The site on this Aeromonas lysozyme inhibitor LprI N-terminal domain-containing protein poses a mixed chemical problem. Its helices set leucines and an isoleucine among many acidic side chains and a few lysines, so a binder has to cover greasy surface without burying charges unpaired.

Target sequence: MVFTLLFSLHANAAFSAKESKELALINSQHEAKLIDAEKSFSNSVKEAIDNDPDKKDTILTLKKSWDEFIKAKCDLEVFESKGTDAETAELSNCLVNEYTNAEKYFEHILP

Starting nanobody (VHH): EVQLVESGGGVVQPGGSLRLSCVASRIILRLYAMAWYRQTPGNQRDWLATISRTGDTDYADSVKGRFTVSRDNAKNTVYLQMNSLRPEDTALYYCRDERGDYWGQGTLVTVSS

In silico complex, binder last:
């Protein structure tokens, strides 16, 4: 019993540590992509406002609506993966894709 | 396994302030909305505040103007700043992500003279 408990504790700790490192690396990569996509989107909104300051309030209302749309759409797309190992990657990918599309729209409305 | 650990509770006099923290592990908080709840003995958990993934906030009427929720995604942490505390704020306080799968042990706030 003592021998088994010591073996089990060491095996679990070593296996857990390796799994935690791999998960942290994967999550870090997904998070970095999302941070970049959100920055690019925020910059495109800022450029749209700078180009036409009189439209600032309308542009910010549209941005807020777009954030809400992205959340709703991505919640639907990952509905079946919630609580699974796939959730983080699928949600991150959906958000990145949607912010990239939103950035393209704001670029399109510039002269 | 996802864990949310609340801290910062304690005993404070009426009119005082406390700042609660909620530190997450094995989940990226940046992906989720977060909320604070509280519970008194014999009652259901009451929603207090929500902060969206993008930082928009909403509050229960009972705490609006006195409590402020904030997040620091780089630290995987959500905060509840509680000001102008009243005896009726005495409760066990919990944070939760929007998935709602877990309740931790919470952090106790006691407001008494």
């Amino acid at each position: 019993m003592v021998f088994t408990l010591l073996f089990s504790l060491h095996a679990n700790a070593a296996f857990s540590a390796k799994e935690s490192k791999e998960l942290a690396l994967i999550n870090s990569q997904h998070e970095a992509k999302l941070i970049d996509a959100e920055k690019s989107f925020s910059n495109s909104v800022k450029e749209a406002i700078d180009n036409d300051p009189d439209k600032k309030d309308t542009i910010l209302t549209l941005k807020k609506s777009w954030d809400e749309f992205i959340k709703a759409k991505c919640d639907l797309e990952v509905f079946e993966s919630k609580g699974t190992d796939a959730e983080t990657a699928e949600l991150s990918n959906c958000l990145v894709n949607e912010y990239t599309n939103a950035e393209k729209y704001f670029e399109h409305i510039l002269p | 396994e996802v864990q949310l650990v609340e801290s910062g509770g304690g005993v404070v006099q009426p009119g005082g302030s406390l700042r609660l923290s909620c530190v997450a592990s094995r989940i990226i908080l940046r992906l989720y909305a977060m909320a604070w709840y509280r519970q008194t003995p014999g009652n259901q958990r009451d929603w207090l505040a929500t902060i969206s993934r993008t930082g928009d906030t909403d509050y229960a009427d009972s705490v609006k103007g006195r409590f402020t929720v904030s997040r620091d995604n780089a630290k995987n942490t959500v905060y509840l700043q509680m000001n102008s505390l009243r005896p009726e704020d005495t409760a066990l306080y919990y944070c939760r992500d929007e998935r709602g799968d877990y309740w931790g042990q919470g952090t106790l706030v006691t407001v008494s003279s």

Numbering runs sequentially along each chain, not by an antibody scheme. All structures and binding outcomes here are computed, not measured. A script picks the substitutions, and each candidate is built on the best so far, the working design.

## Candidate 1

The substitution p.Arg30Tyr replaces a CDR1 arginine that salt-bridges target Glu31 and rests against Ile35. As a result, predicted affinity is lost, and the change is dropped. No reliable pose emerges, plausibly because tyrosine cannot replace the charge pairing.

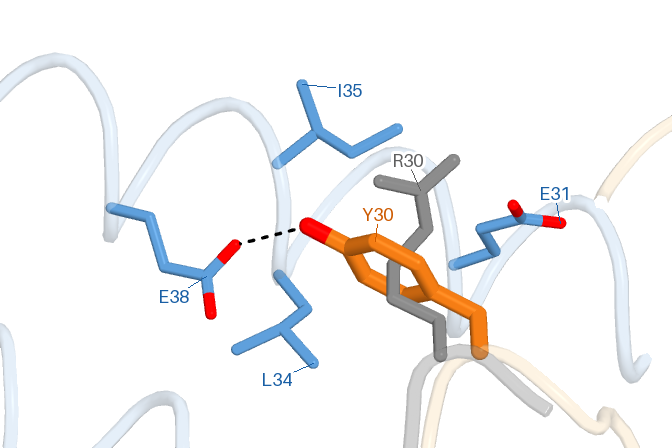
Binder p.Arg30Tyr, old side chain gray and new orange, with target Glu31, Leu34, Ile35 and Glu38 in blue. Only one of the repeated predictions is pictured each time, with dashes for its possible hydrogen bonds; a bond that most other predictions lack is treated as absent in the text.

## Candidate 2

Here p.Asp58Glu, at a CDR2 position without steady contacts, joins p.Arg99Tyr, which removes CDR3's salt bridge to target Glu87. Per the model, the pair probably impairs recognition severely and is discarded. The pose is uncertain; I suspect the lost bridge, but neither substitution is isolated.

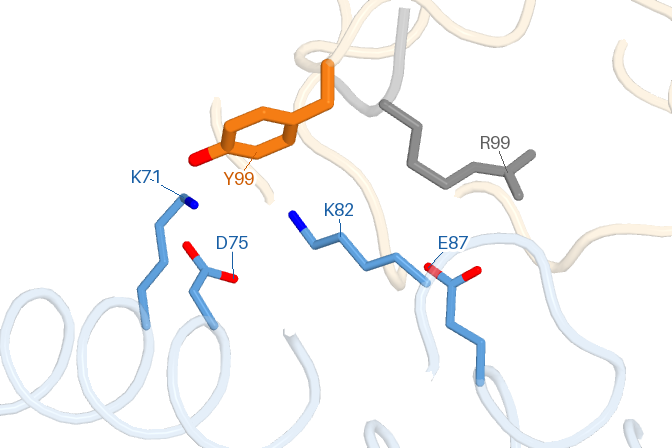
Binder p.Arg99Tyr, overlaid on the earlier pose, with target Lys71, Asp75, Lys82 and Glu87.

## Candidate 3

In CDR1, p.Tyr32Met removes a tyrosine that hydrogen-bonds to target Glu87 and leans on Leu91. Judged against the working design, which stays, the variant's predicted hold is far looser. It has no dependable placement, perhaps because methionine offers neither hydroxyl nor rigid ring.

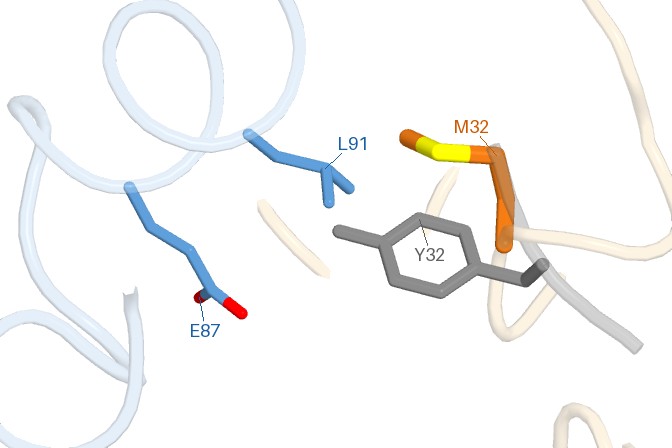
Binder p.Tyr32Met with target Glu87 and Leu91.

## Candidate 4

This candidate combines p.Arg53Leu and p.Arg99Tyr. Binder Arg53, in CDR2, salt-bridges target Glu38, touches Leu95 and hydrogen-bonds to the target's Tyr99; binder Arg99 pairs with target Glu87. Of the two designs, the better predicted binder is by far the working design. The variant docks unconvincingly, possibly because two salt bridges go at once.

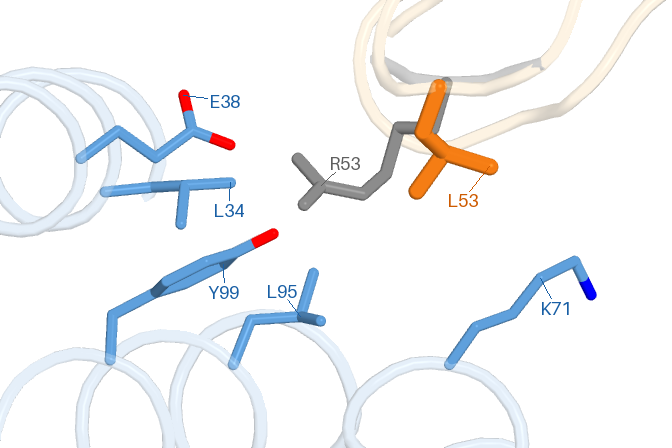
Binder p.Arg53Leu, overlaid on the earlier pose, with target Glu38, Leu95 and Tyr99.

## Candidate 5

Alone, p.Arg53Ile replaces the arginine reaching target Glu38, Leu95 and Tyr99. Much predicted affinity is lost as a result, so arginine stays. No trustworthy pose appears, suggesting that a short hydrocarbon cannot stand in for arginine's reach and polar tip.

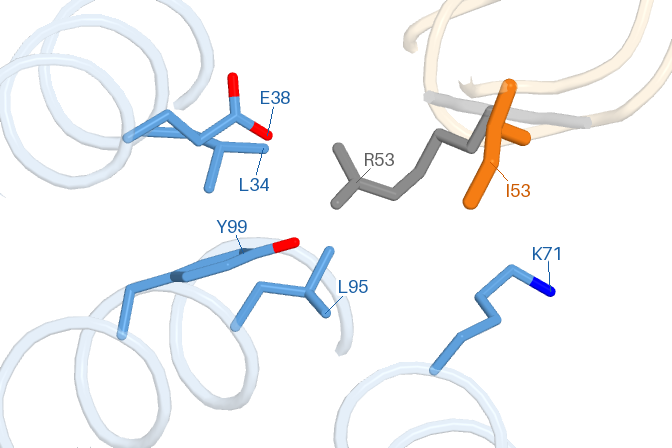
Binder p.Arg53Ile with target Glu38, Leu95 and Tyr99.

## Candidate 6

With p.Arg99Val, the partner of target Glu87 becomes small and nonpolar. Per the model, this probably impairs recognition greatly, and it is rejected. The placement is unresolved, and valine presumably leaves that carboxylate unsatisfied.

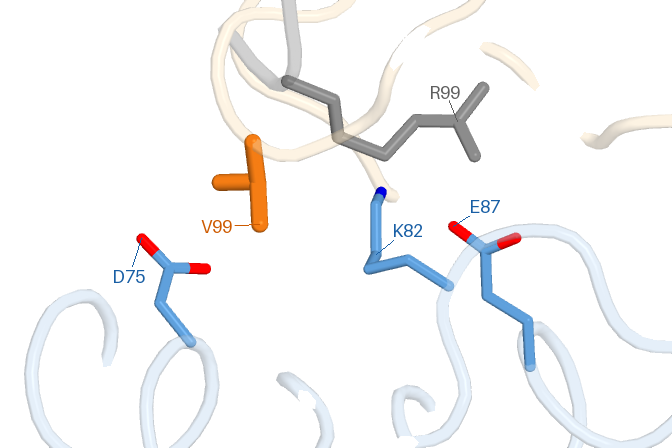
Binder p.Arg99Val with target Asp75, Lys82 and Glu87.

## Candidate 7

The substitution p.Arg99Asn trades the same bridge to target Glu87 for a neutral amide. Against the working design, the modelled hold is far looser, so nothing changes. With no credible pose, I can only infer that polarity alone is insufficient here.

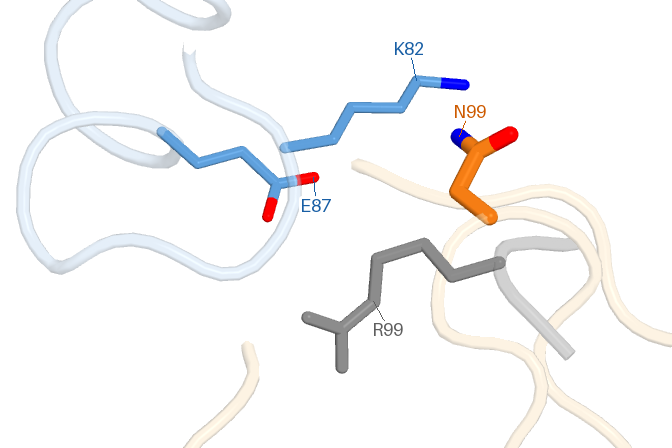
Binder p.Arg99Asn, overlaid on the earlier pose, with target Lys82 and Glu87.

## Candidate 8

In CDR1, p.Arg26Gln neutralizes a residue with no steady target contact. Of the two designs, the better predicted binder is the variant, which becomes the working design. Glutamine makes no lasting contact either, though binder Arg99 now also presses against target Glu87. The contacts do not clearly explain the gain.

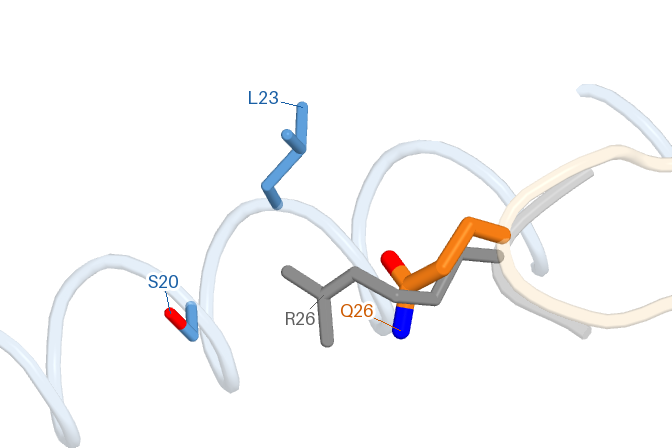
Binder p.Arg26Gln with target Ser20 and Leu23.

## Candidate 9

Together, p.Tyr32Lys and p.Arg99Asn replace both partners of target Glu87, including the ring against target Leu91. As a result, predicted affinity falls sharply, and both are dropped. No pose is convincing; apparently a lysine's charge cannot make up for those interactions.

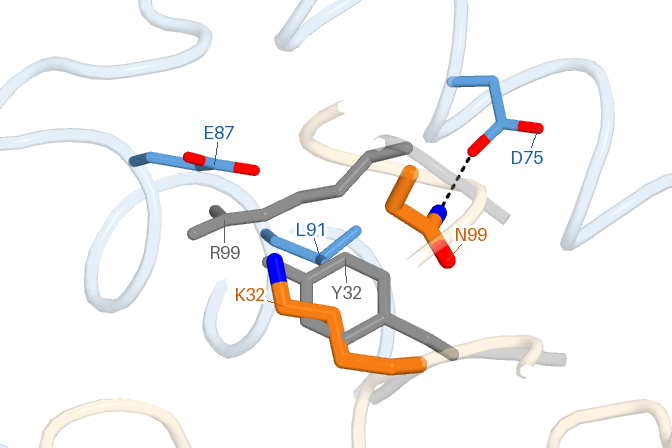
Binder p.Tyr32Lys and p.Arg99Asn with target Asp75, Glu87 and Leu91.

## Candidate 10

Here p.Leu31Ala trims a CDR1 leucine lying against target Thr88 and Leu91, while p.Arg99His replaces the arginine bridging target Glu87. Per the model, the pair probably enhances recognition, and both carry forward.

The pose shifts. Binder Ala31 still meets target Leu91, while His99 only grazes target Lys71, Asp75 and Lys82. Binder Ile28 gains packing and a backbone hydrogen bond with target Thr88, and binder Arg30 moves its packing from target Glu31 to Leu34. The smaller alanine may let CDR1 settle differently, but neither substitution can be credited alone.

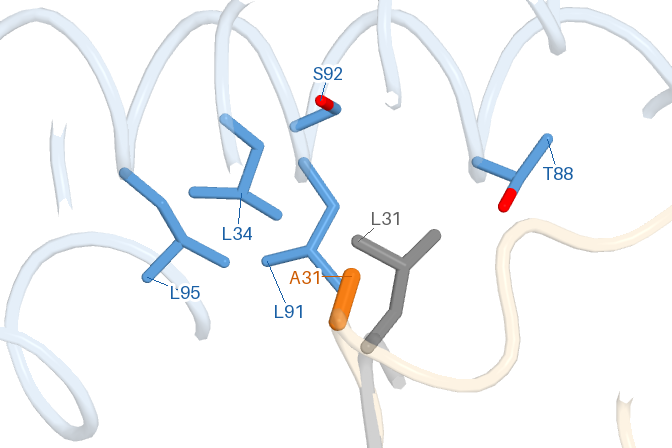
Binder p.Leu31Ala with target Leu34, Thr88 and Leu91.

## Candidate 11

The substitution p.Ile28Leu reshapes a CDR1 residue nestled against target Asn27, Glu31 and Thr88, and p.His99Tyr enlarges the lightly engaged histidine. Judged against the working design, the predicted hold is far looser, and neither is kept. The pose is unreliable; altered branching, the larger ring or both could spoil the fit.

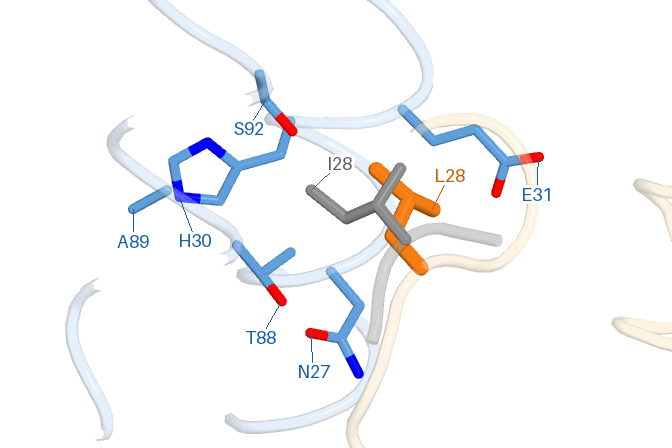
Binder p.Ile28Leu with target Asn27, Glu31 and Thr88.

## Candidate 12

The reversion p.Gln26Arg replaces a glutamine that now hydrogen-bonds to target Ser20. Neither design is the better predicted binder, so glutamine stays. Arginine keeps that bond and adds contact with target Leu23, suggesting that glutamine's earlier advantage depends on context.

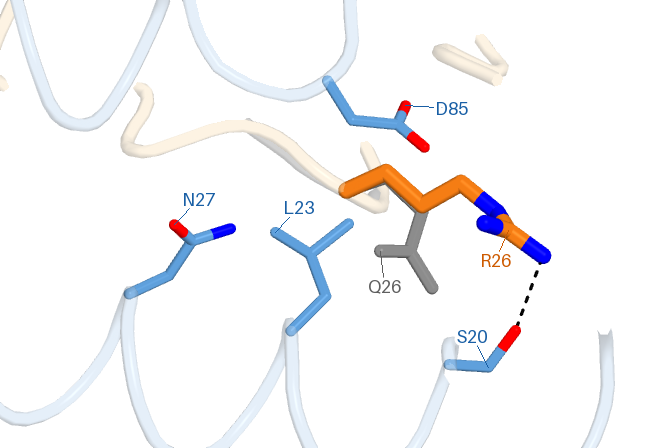
Binder p.Gln26Arg with target Ser20 and Leu23.

## Candidate 13

Next come p.Arg30Leu and p.Arg53Tyr. Binder Arg30 now bridges target Glu31 and Glu38, and binder Arg53 shares Glu38. The result is a large loss of predicted affinity, and both arginines stay. No clear pose forms, plausibly because these glutamates lose their countercharges.

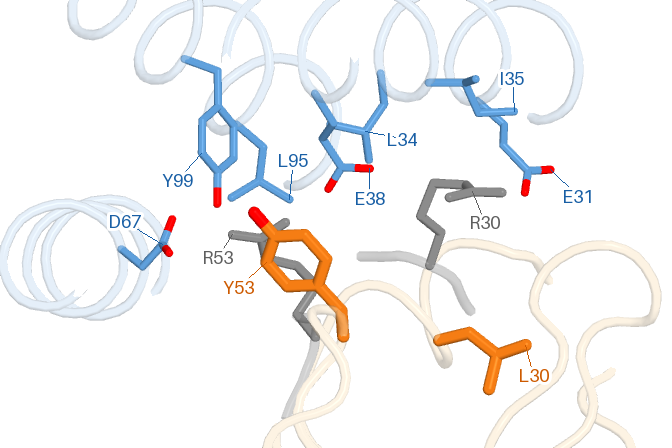
Binder p.Arg30Leu and p.Arg53Tyr, overlaid on the earlier pose, with target Glu31, Glu38 and Tyr99.

## Candidate 14

Here p.Arg30Thr removes bridges to target Glu31 and Glu38, and p.Tyr32His replaces the ring hydrogen-bonded to target Glu87 and Thr88. Per the model, recognition is probably badly impaired, and the pair is discarded. Docking is uncertain; both shorter side chains may fail to reach their partners.

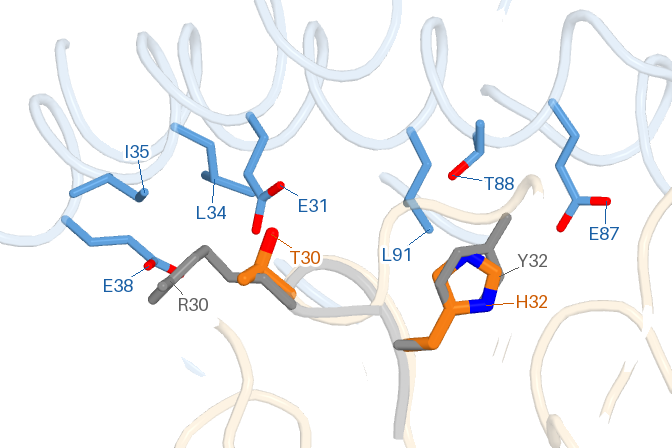
Binder p.Arg30Thr and p.Tyr32His, overlaid on the earlier pose, with target Glu31, Glu38, Glu87 and Thr88.

## Candidate 15

In CDR3, p.Glu98Asp shortens an acid that now only brushes target Lys71. Judged against the working design, the predicted hold is far firmer, and the variant takes over.

Binder Asp98 salt-bridges Lys71 despite the like charge of target Asp75 nearby. Binder Arg30, Arg53 and Thr54 gain packing against target Glu31, Lys71 and Asp67, respectively. One methylene fewer likely positions the carboxylate better, with less flexibility to give up on binding.

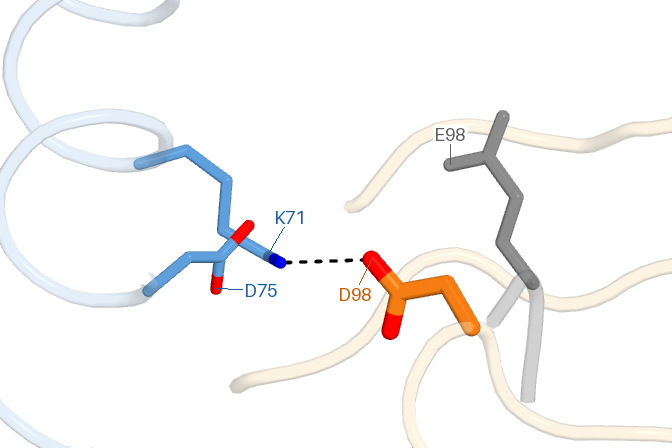
Binder p.Glu98Asp with target Lys71 and Asp75.

## Candidate 16

In CDR2, p.Thr54Ile replaces the threonine resting on target Asp67. Of the two, the working design is by far the better predicted binder and is retained. Isoleucine finds no steady contact, and binder Arg30 and Arg53 lose their packing against target Glu31 and Lys71. A bulkier, nonpolar group probably suits this acidic edge poorly.

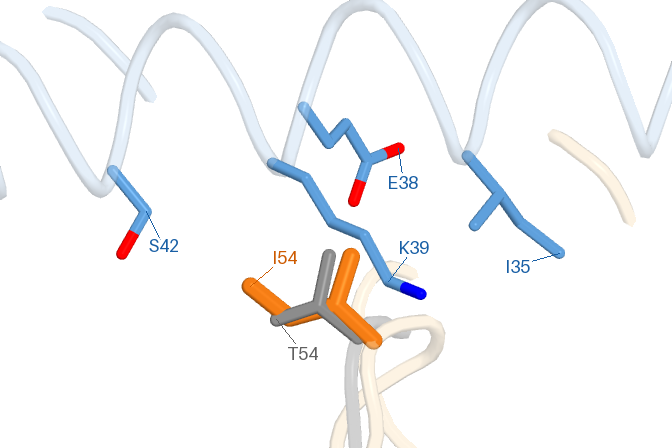
Binder p.Thr54Ile, with the old binder overlaid on the new pose, and target Ile35, Glu38, Lys39 and Ser42.

## What this target wants

The best design is candidate 15, carrying p.Arg26Gln, p.Leu31Ala, p.Glu98Asp and p.Arg99His. It is predicted to bind far better than the start, with a confidently modelled interface.

Final sequence: EVQLVESGGGVVQPGGSLRLSCVASQIILRAYAMAWYRQTPGNQRDWLATISRTGDTDYADSVKGRFTVSRDNAKNTVYLQMNSLRPEDTALYYCRDDHGDYWGQGTLVTVSS

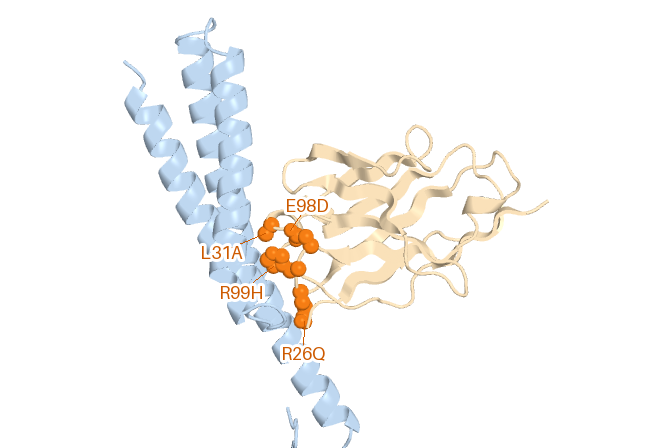
The final complex, target pale blue and binder pale orange, with side chains that differ from the start as orange spheres.

The predictions favor arginines at binder positions 30 and 53, pairing with target Glu31 and Glu38 while covering neighboring hydrophobic residues. They favor tyrosine at 32, which hydrogen-bonds to target Glu87 and Thr88 and lies against Leu91, and a short acid at 98 for target Lys71.

Binder Ala31 and His99 are favored as a pair, with the histidine ultimately hydrogen-bonding to target Asp75 and Glu87. Binder Ile28 and Thr54 add packing, and the untested Asp56 bridges target Lys64. Position 26 accepts glutamine or arginine in the shifted pose.

The predictions argue against neutralizing binder Arg30 or Arg53, replacing Tyr32, or putting isoleucine at 54. At binder position 99 they disfavor valine and asparagine, and possibly tyrosine, which appears only alongside other substitutions.